# Designing a nanobody against a helical face of an HPt domain

The site on this HPt domain-containing protein poses a problem of mixed chemistry. Its helices present small nonpolar side chains, alanines and valines, among glutamines, asparagines and charged groups. A binder has to cover the nonpolar surface while leaving the polar groups with partners or access to water.

Target sequence: MIYNLDKINEMAEGDMDFINSVISVFLDEVPQDLEGLEAALGQQNYEQVYQLAHKIKPNVDLLGMEQTRAVALQIETLGKNEANMNEIQAVFPVLKKDIHQVVSELKKDFNL

Starting nanobody (VHH): EVQLVESGGGLVQAGGSLRLSCVASGITFSLYNAAWYRQPPGNERDWVATIIGSFKFYADSVKGRFTVSRDNAKNTLYLQMNSLEPEDTATYYCWDHDSEIWGQGTLVTVSS

Computed backbone of the complex, before any changes:
Amino acid sequence: MIYNLDKINEMAEGDMDFINSVISVFLDEVPQDLEGLEAALGQQNYEQVYQLAHKIKPNVDLLGMEQTRAVALQIETLGKNEANMNEIQAVFPVLKKDIHQVVSELKKDFNL
Amino acid sequence: EVQLVESGGGLVQAGGSLRLSCVASGITFSLYNAAWYRQPPGNERDWVATIIGSFKFYADSVKGRFTVSRDNAKNTLYLQMNSLEPEDTATYYCWDHDSEIWGQGTLVTVSS
């Protein structure tokens, strides 16, 4: 299991509607943001790389995905600084793999 | 205060090997993100290798010849460089993502 709910549970304070809302937003938005980020890499669009990595980062952080968050942060910083597209392209497959995996796990664990 | 100190550079013949070290003070390796870059004489800084948690990434030009690693007990990042080529001649810098600090650099000269 690549994720945990420790941070979400602490924020929710027993509110299951909050937890379900966070998971729903993740499943609705993060896969599309990832597709957009991949397209931005192909277009060498640093601004979109920065913006989409910035948007994805807190979502994976909330799910306790520390290494995935670290990868998203690296992509965000390189995009912001318009530096080292080859480094971004090298690390991006890890972000893609982790997000695909957590989407699969969340759908299974929340019967979606 | 965070400091990064690179060492291990020098003059080596083509085909040779060197091991670079980057000692960090004031931070721990639990920060996850560190990298090696190099600046060839008269050229832009190039990405060499990145370590993010347990993941390792390499520029195409060094893949299979260089290995990045970390020793958390010594707060040290390593770059093992094998099968060195004259094109590897550069000042090598380590970089810590979280503190956004560069080391002073260590010169590697590869003679033909």

Residues are numbered sequentially along each chain, without an antibody numbering scheme. All structures and effects on binding come from computation, and none is measured.

## Methionine in place of Phe57

For this variant, predicted affinity falls sharply relative to the starting design. Phe57, in the binder's CDR2, rests on the target's Ala90, Val91 and Val94. Methionine is also nonpolar, though more flexible, and the variant yields no reliable pose to explain the loss. Phenylalanine stays.

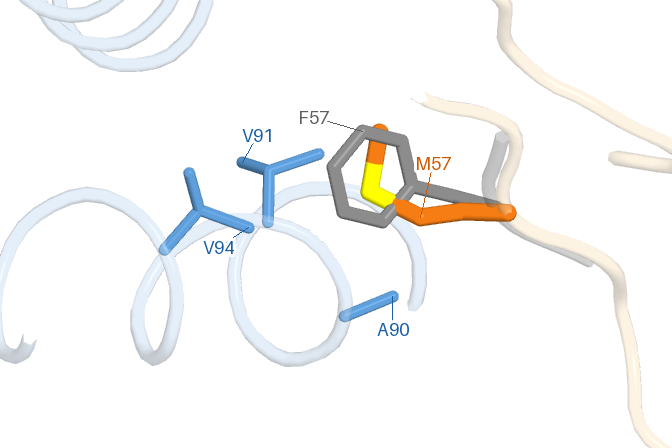
Methionine in place of Phe57 near Ala90, Val91 and Val94, with the old side chain gray, the new one orange and target residues blue. Throughout, dashed lines are the polar contacts of just the one model drawn; the discussion ignores those that don't recur across predictions.

## Tyrosine in place of Asn33

This replacement is flagged for a large drop in predicted affinity. Asn33, in CDR1, hydrogen-bonds to the backbone of the target's Ala70. With tyrosine the binder cannot be placed confidently, perhaps because the ring is too bulky so near the helix. Asparagine stays.

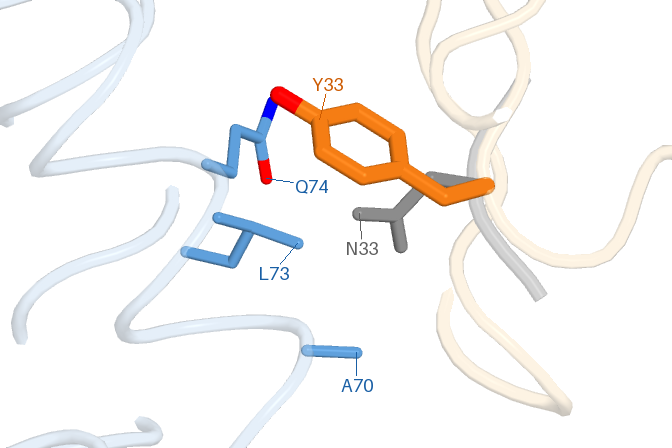
Tyrosine in place of Asn33, with the target's Ala70, Leu73 and Gln74.

## Leucine in place of Thr50 and valine in place of Ile52

This variant is predicted to bind far more loosely than the best design so far, and its pose is uncertain. In CDR2, Thr50 hydrogen-bonds to the target's Glu87, while Ile52 lies against Ala70, Val71 and Gln74. Leucine cannot make that bond and valine has less reach, so either could be responsible. Neither is kept.

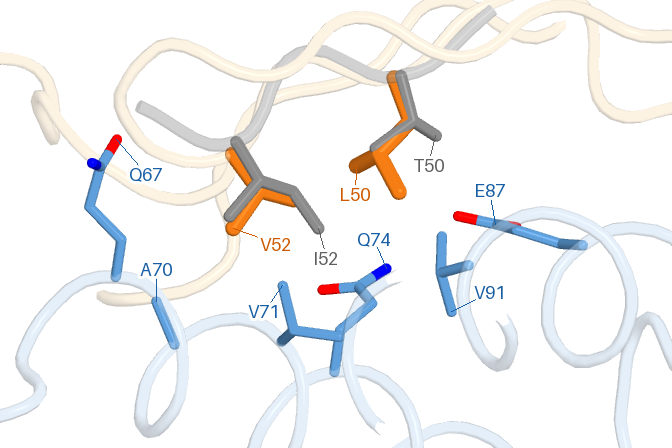
Leucine in place of Thr50 and valine in place of Ile52, with the target's Gln67, Ala70, Val71, Gln74, Glu87 and Val91.

## Asparagine in place of Gly53

With this replacement, the binder is expected to bind worse. Gly53 in CDR2 only grazes the target's Gln67, whereas asparagine presses against it, and the binder's Ile52 reaches Val91. However, Asn33 loses its bond to Ala70, and the binder's Ser54 loses its backbone bond to Gln67. The added side chain probably shifts the loop, so glycine stays.

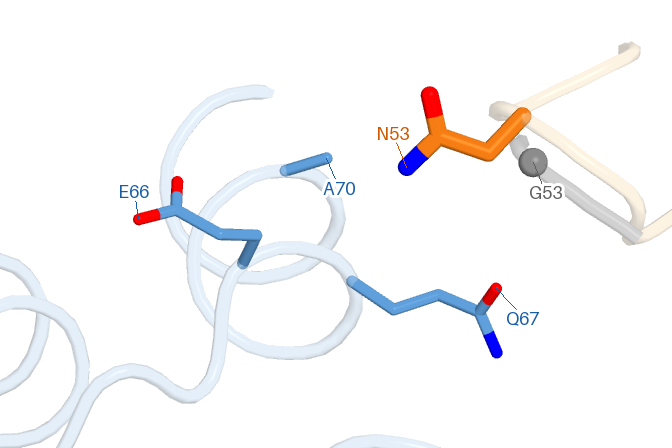
Asparagine in place of Gly53, with the target's Glu66, Gln67 and Ala70.

## Isoleucine in place of Asp98

This variant is predicted to be affinity-enhancing and becomes the best design so far. The binder's Asp98, in CDR3, just brushes the target's Leu73, and isoleucine makes no lasting contact here. The contacts do not explain the gain.

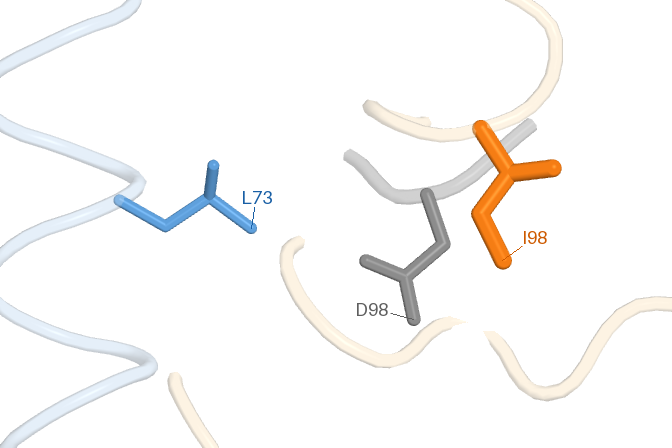
Isoleucine in place of the binder's Asp98, with the target's Leu73.

## Leucine in place of Phe29 and tyrosine in place of Phe55

In terms of predicted binding, this pair is an improvement, and both replacements are carried forward. CDR1 position 29 has no stable target contact with either residue. In CDR2, Tyr55 keeps phenylalanine's packing on the target's Gln67, Val71 and Val94, and its hydroxyl can now hydrogen-bond to the target's Asp98. The binder's Ile52 also reaches Val91. The new bond is a plausible contributor, but neither replacement is tested alone.

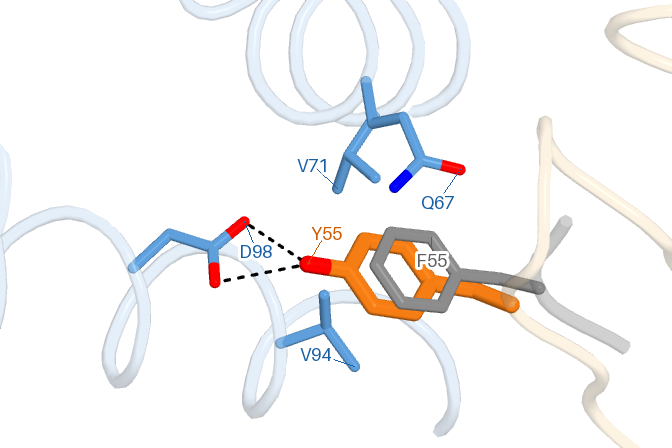
Tyrosine in place of Phe55, with the target's Gln67, Val71, Val94 and Asp98.

## Glutamate in place of Tyr32 and valine in place of Phe57

Predicted affinity falls steeply for this variant. Tyr32 in CDR1 sits on the target's Ala70, a contact glutamate gives up. Val57 holds Ala90 but no longer covers Val91 or Val94, and the binder's Asn33 loses its bonds to Ala70 and Gln74. Both loops lose contacts, so the cost cannot be assigned to one replacement. Both are dropped.

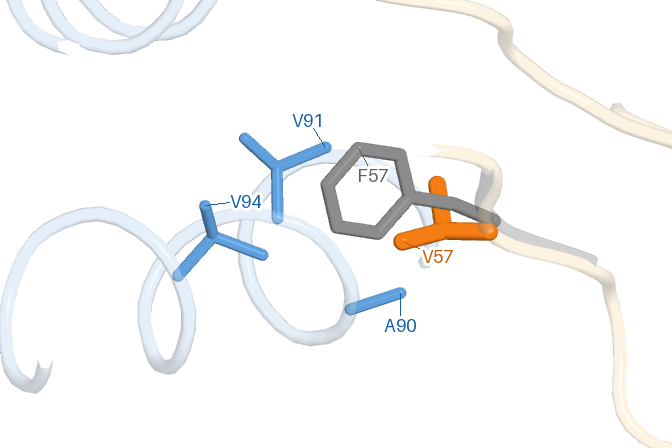
Valine in place of Phe57, with the target's Ala90, Val91 and Val94.

## Tyrosine in place of Ile52

The prediction flags this variant as far weaker. Ile52 fits among the target's Ala70, Val71, Gln74 and Val91, in the middle of the site. Tyrosine gives no dependable pose, which suggests that a large ring lacks room there. Isoleucine stays.

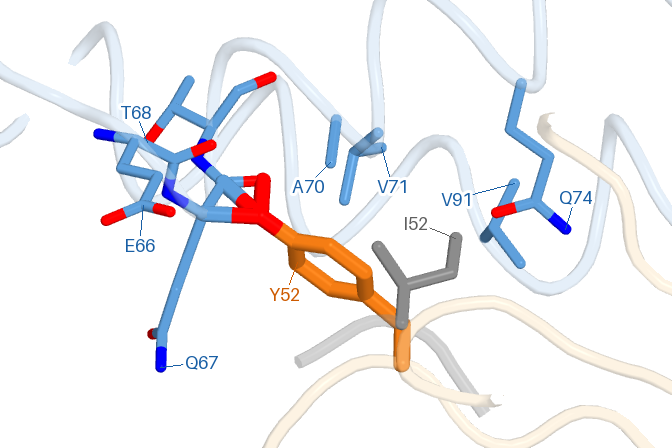
Tyrosine in place of Ile52, with the target's Glu66, Gln67, Thr68, Ala70, Val71, Gln74 and Val91.

## Asparagine in place of Ser54 and threonine in place of Tyr55

This variant is modelled as a looser binder and is set aside. Ser54 bonds to the target's Gln67 through both backbone and side chain, while Asn54 makes no consistent contact. Thr55 bonds to Gln67 but gives up tyrosine's packing and its bond to the target's Asp98. The binder's Tyr32 and Ile52 also gain bonds to Gln67, though Ile52 leaves Val91. The new polar contacts apparently fail to offset the losses.

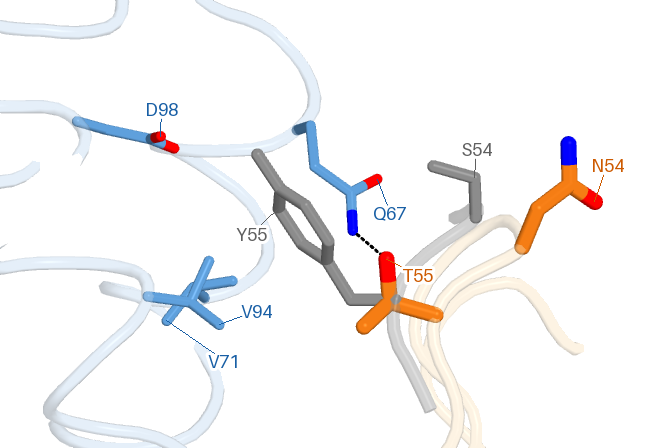
Asparagine in place of Ser54 and threonine in place of Tyr55, with the target's Gln67, Val71, Val94 and Asp98.

## Phenylalanine in place of Tyr32

If this replacement is made, the binder is expected to bind much worse. Phenylalanine still lies on the target's Ala70 and adds contact with Gln67, while the binder's Ile52 slips off Val91. Only a hydroxyl is removed, one with no steady bond to the target, so the contacts hardly account for so large a loss. Tyrosine stays.

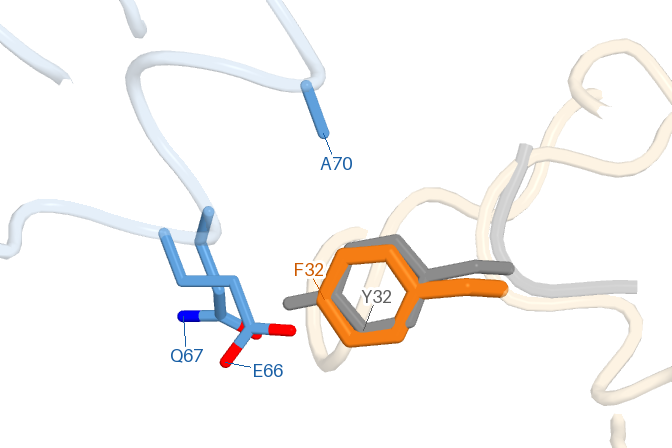
Phenylalanine in place of Tyr32, with the target's Glu66, Gln67 and Ala70.

## Alanine in place of His97

This variant is computed to enhance affinity and becomes the best design so far. His97 in CDR3 lies against the target's Gln74, Thr77 and Leu78 and hydrogen-bonds to Thr77. Alanine makes only faint contact, but the binder's Trp95 now settles on Thr77 and Leu78, and Asn33 packs against Ala70. The smaller side chain seems to let other residues approach the helix.

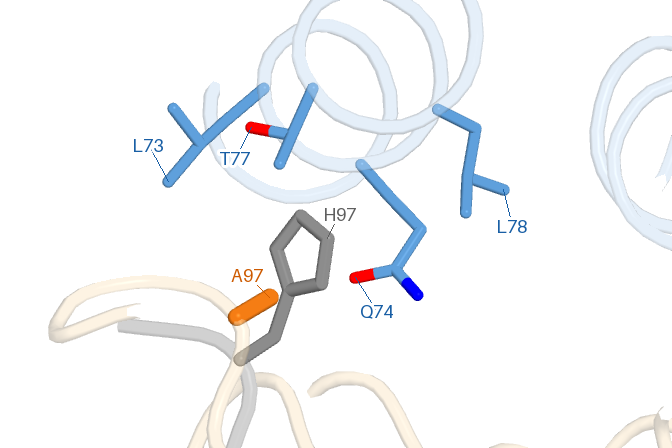
Alanine in place of His97, with the target's Leu73, Gln74, Thr77 and Leu78.

## Asparagine in place of Ser54

For predicted binding, this is neither a gain nor a loss, and serine stays. Asparagine keeps the backbone bond to the target's Gln67 and loses the side-chain bond, which therefore looks dispensable. This points to Thr55 as the likelier problem in the earlier pair, although the binder has since changed.

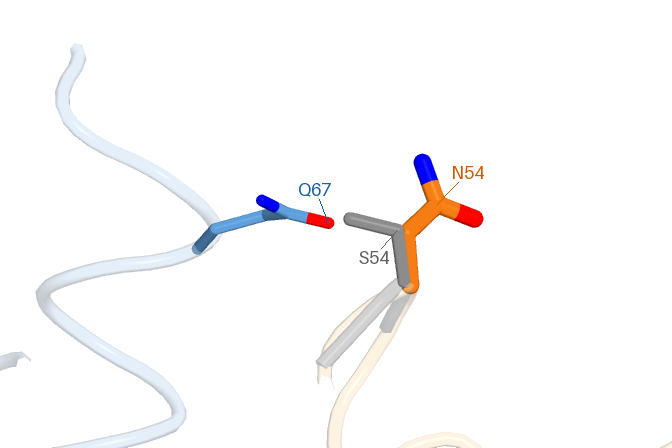
Asparagine in place of Ser54, with the target's Gln67.

## Glutamate in place of Ile98

Predicted affinity stays level, and isoleucine is retained. In the best design so far, the binder's Ile98 rests on the target's Leu73, and glutamate does the same. Since a negative charge is tolerated, the earlier gain over aspartate is hard to attribute to charge removal alone.

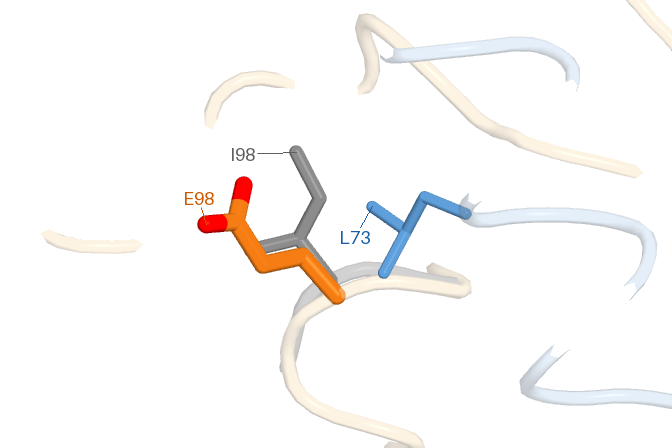
Glutamate in place of Ile98, with the target's Leu73.

## Valine in place of Phe57

This variant shows essentially no change in predicted affinity, and phenylalanine stays. Valine keeps the target's Ala90 and gives up Val91 and Val94, so full coverage of that patch appears unnecessary here. That casts suspicion on Glu32 in the earlier pair, though that binder still carries His97.

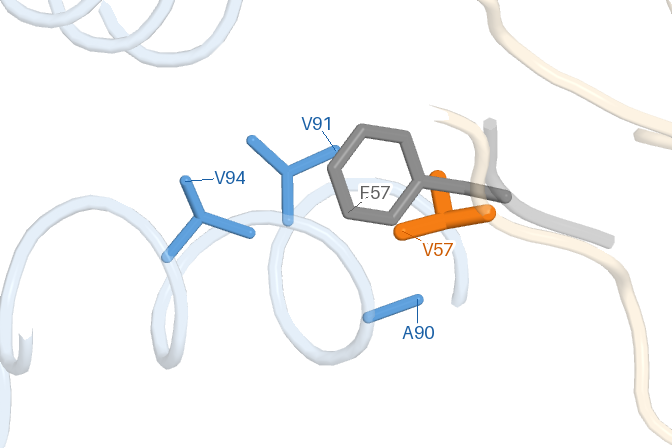
Valine in place of Phe57, with the target's Ala90, Val91 and Val94.

## Tyrosine in place of Phe57

This variant is predicted to bind more loosely and is not kept. The ring still covers the target's Ala90, Val91 and Val94, and the binder's Tyr32 gains a bond to Gln67. However, Ser54 loses both its bonds to Gln67, and Ile52 leaves Val91. Accommodating the hydroxyl may displace CDR2.

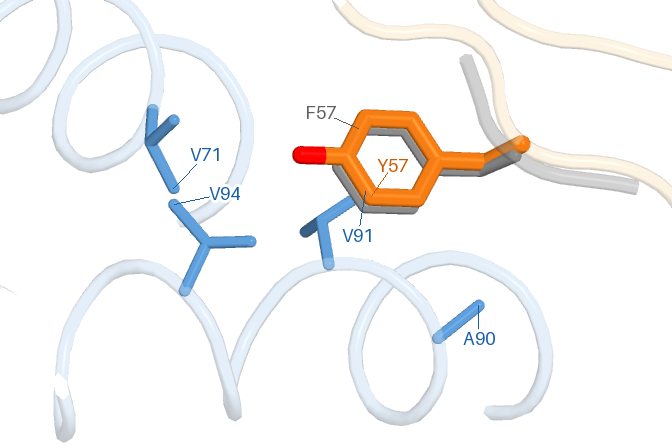
Tyrosine in place of Phe57, with the target's Val71, Ala90, Val91 and Val94.

## Methionine in place of Phe57

With methionine in this later design, binding is expected to be worse, so phenylalanine stays. Methionine touches the target's Ala90 and Val91 but misses Val94, and the binder's Ile98 leaves Leu73. Valine covers less without penalty, so lost coverage is an insufficient explanation. Methionine's flexibility may play a part.

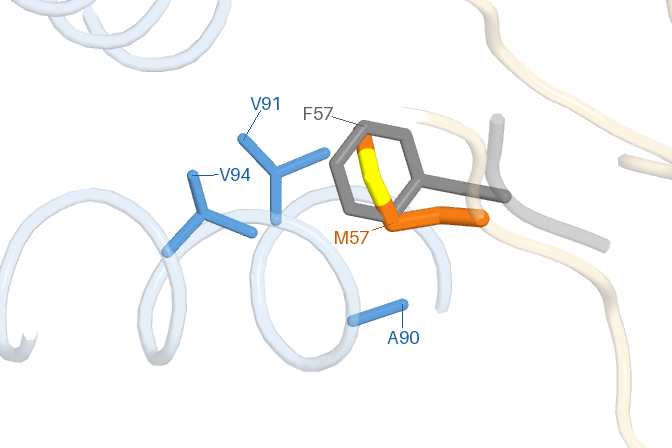
Methionine in place of Phe57, with the target's Ala90, Val91 and Val94.

## The final design and what the target wants

The best design overall carries Leu29, Tyr55, Ala97 and Ile98. It is predicted to bind far better than the start, with a confidently modelled interface.

Final sequence: EVQLVESGGGLVQAGGSLRLSCVASGITLSLYNAAWYRQPPGNERDWVATIIGSYKFYADSVKGRFTVSRDNAKNTLYLQMNSLEPEDTATYYCWDAISEIWGQGTLVTVSS

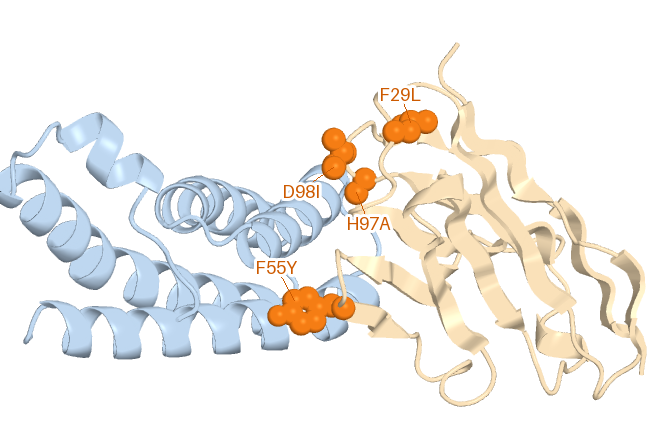
The final complex, with the target pale blue, the binder pale orange and side chains that differ from the start as orange spheres.

The predictions favor a nonpolar CDR2 core, with Ile52, Tyr55 and Phe57 covering the target's Ala70, Val71, Ala90, Val91 and Val94. Tyr55 keeps its packing in the final model but not its bond to the target's Asp98. Position 57 accepts phenylalanine or, in the final background, valine. In CDR1, the predictions favor Tyr32 on Ala70 and the compact Asn33, which bonds to Ala70 and Gln74. Gly53 appears to preserve the backbone bond from position 54 to Gln67.

In CDR3, a small residue at 97 is favored, apparently letting Trp95 reach the target's Thr77 and Leu78, while position 98 takes isoleucine or glutamate. Other binder contacts are never tested individually: Tyr37 and Thr50 bond to Glu87, Trp47 lies on Asn86, Glu87 and Ala90, and Glu100 forms a salt bridge with Lys80.

The predictions disfavor tyrosine at binder positions 33, 52 and 57, methionine at 57, asparagine at 53 and phenylalanine at 32. On this surface, added bulk or an extra contact is worth little if it unsettles the neighboring residues.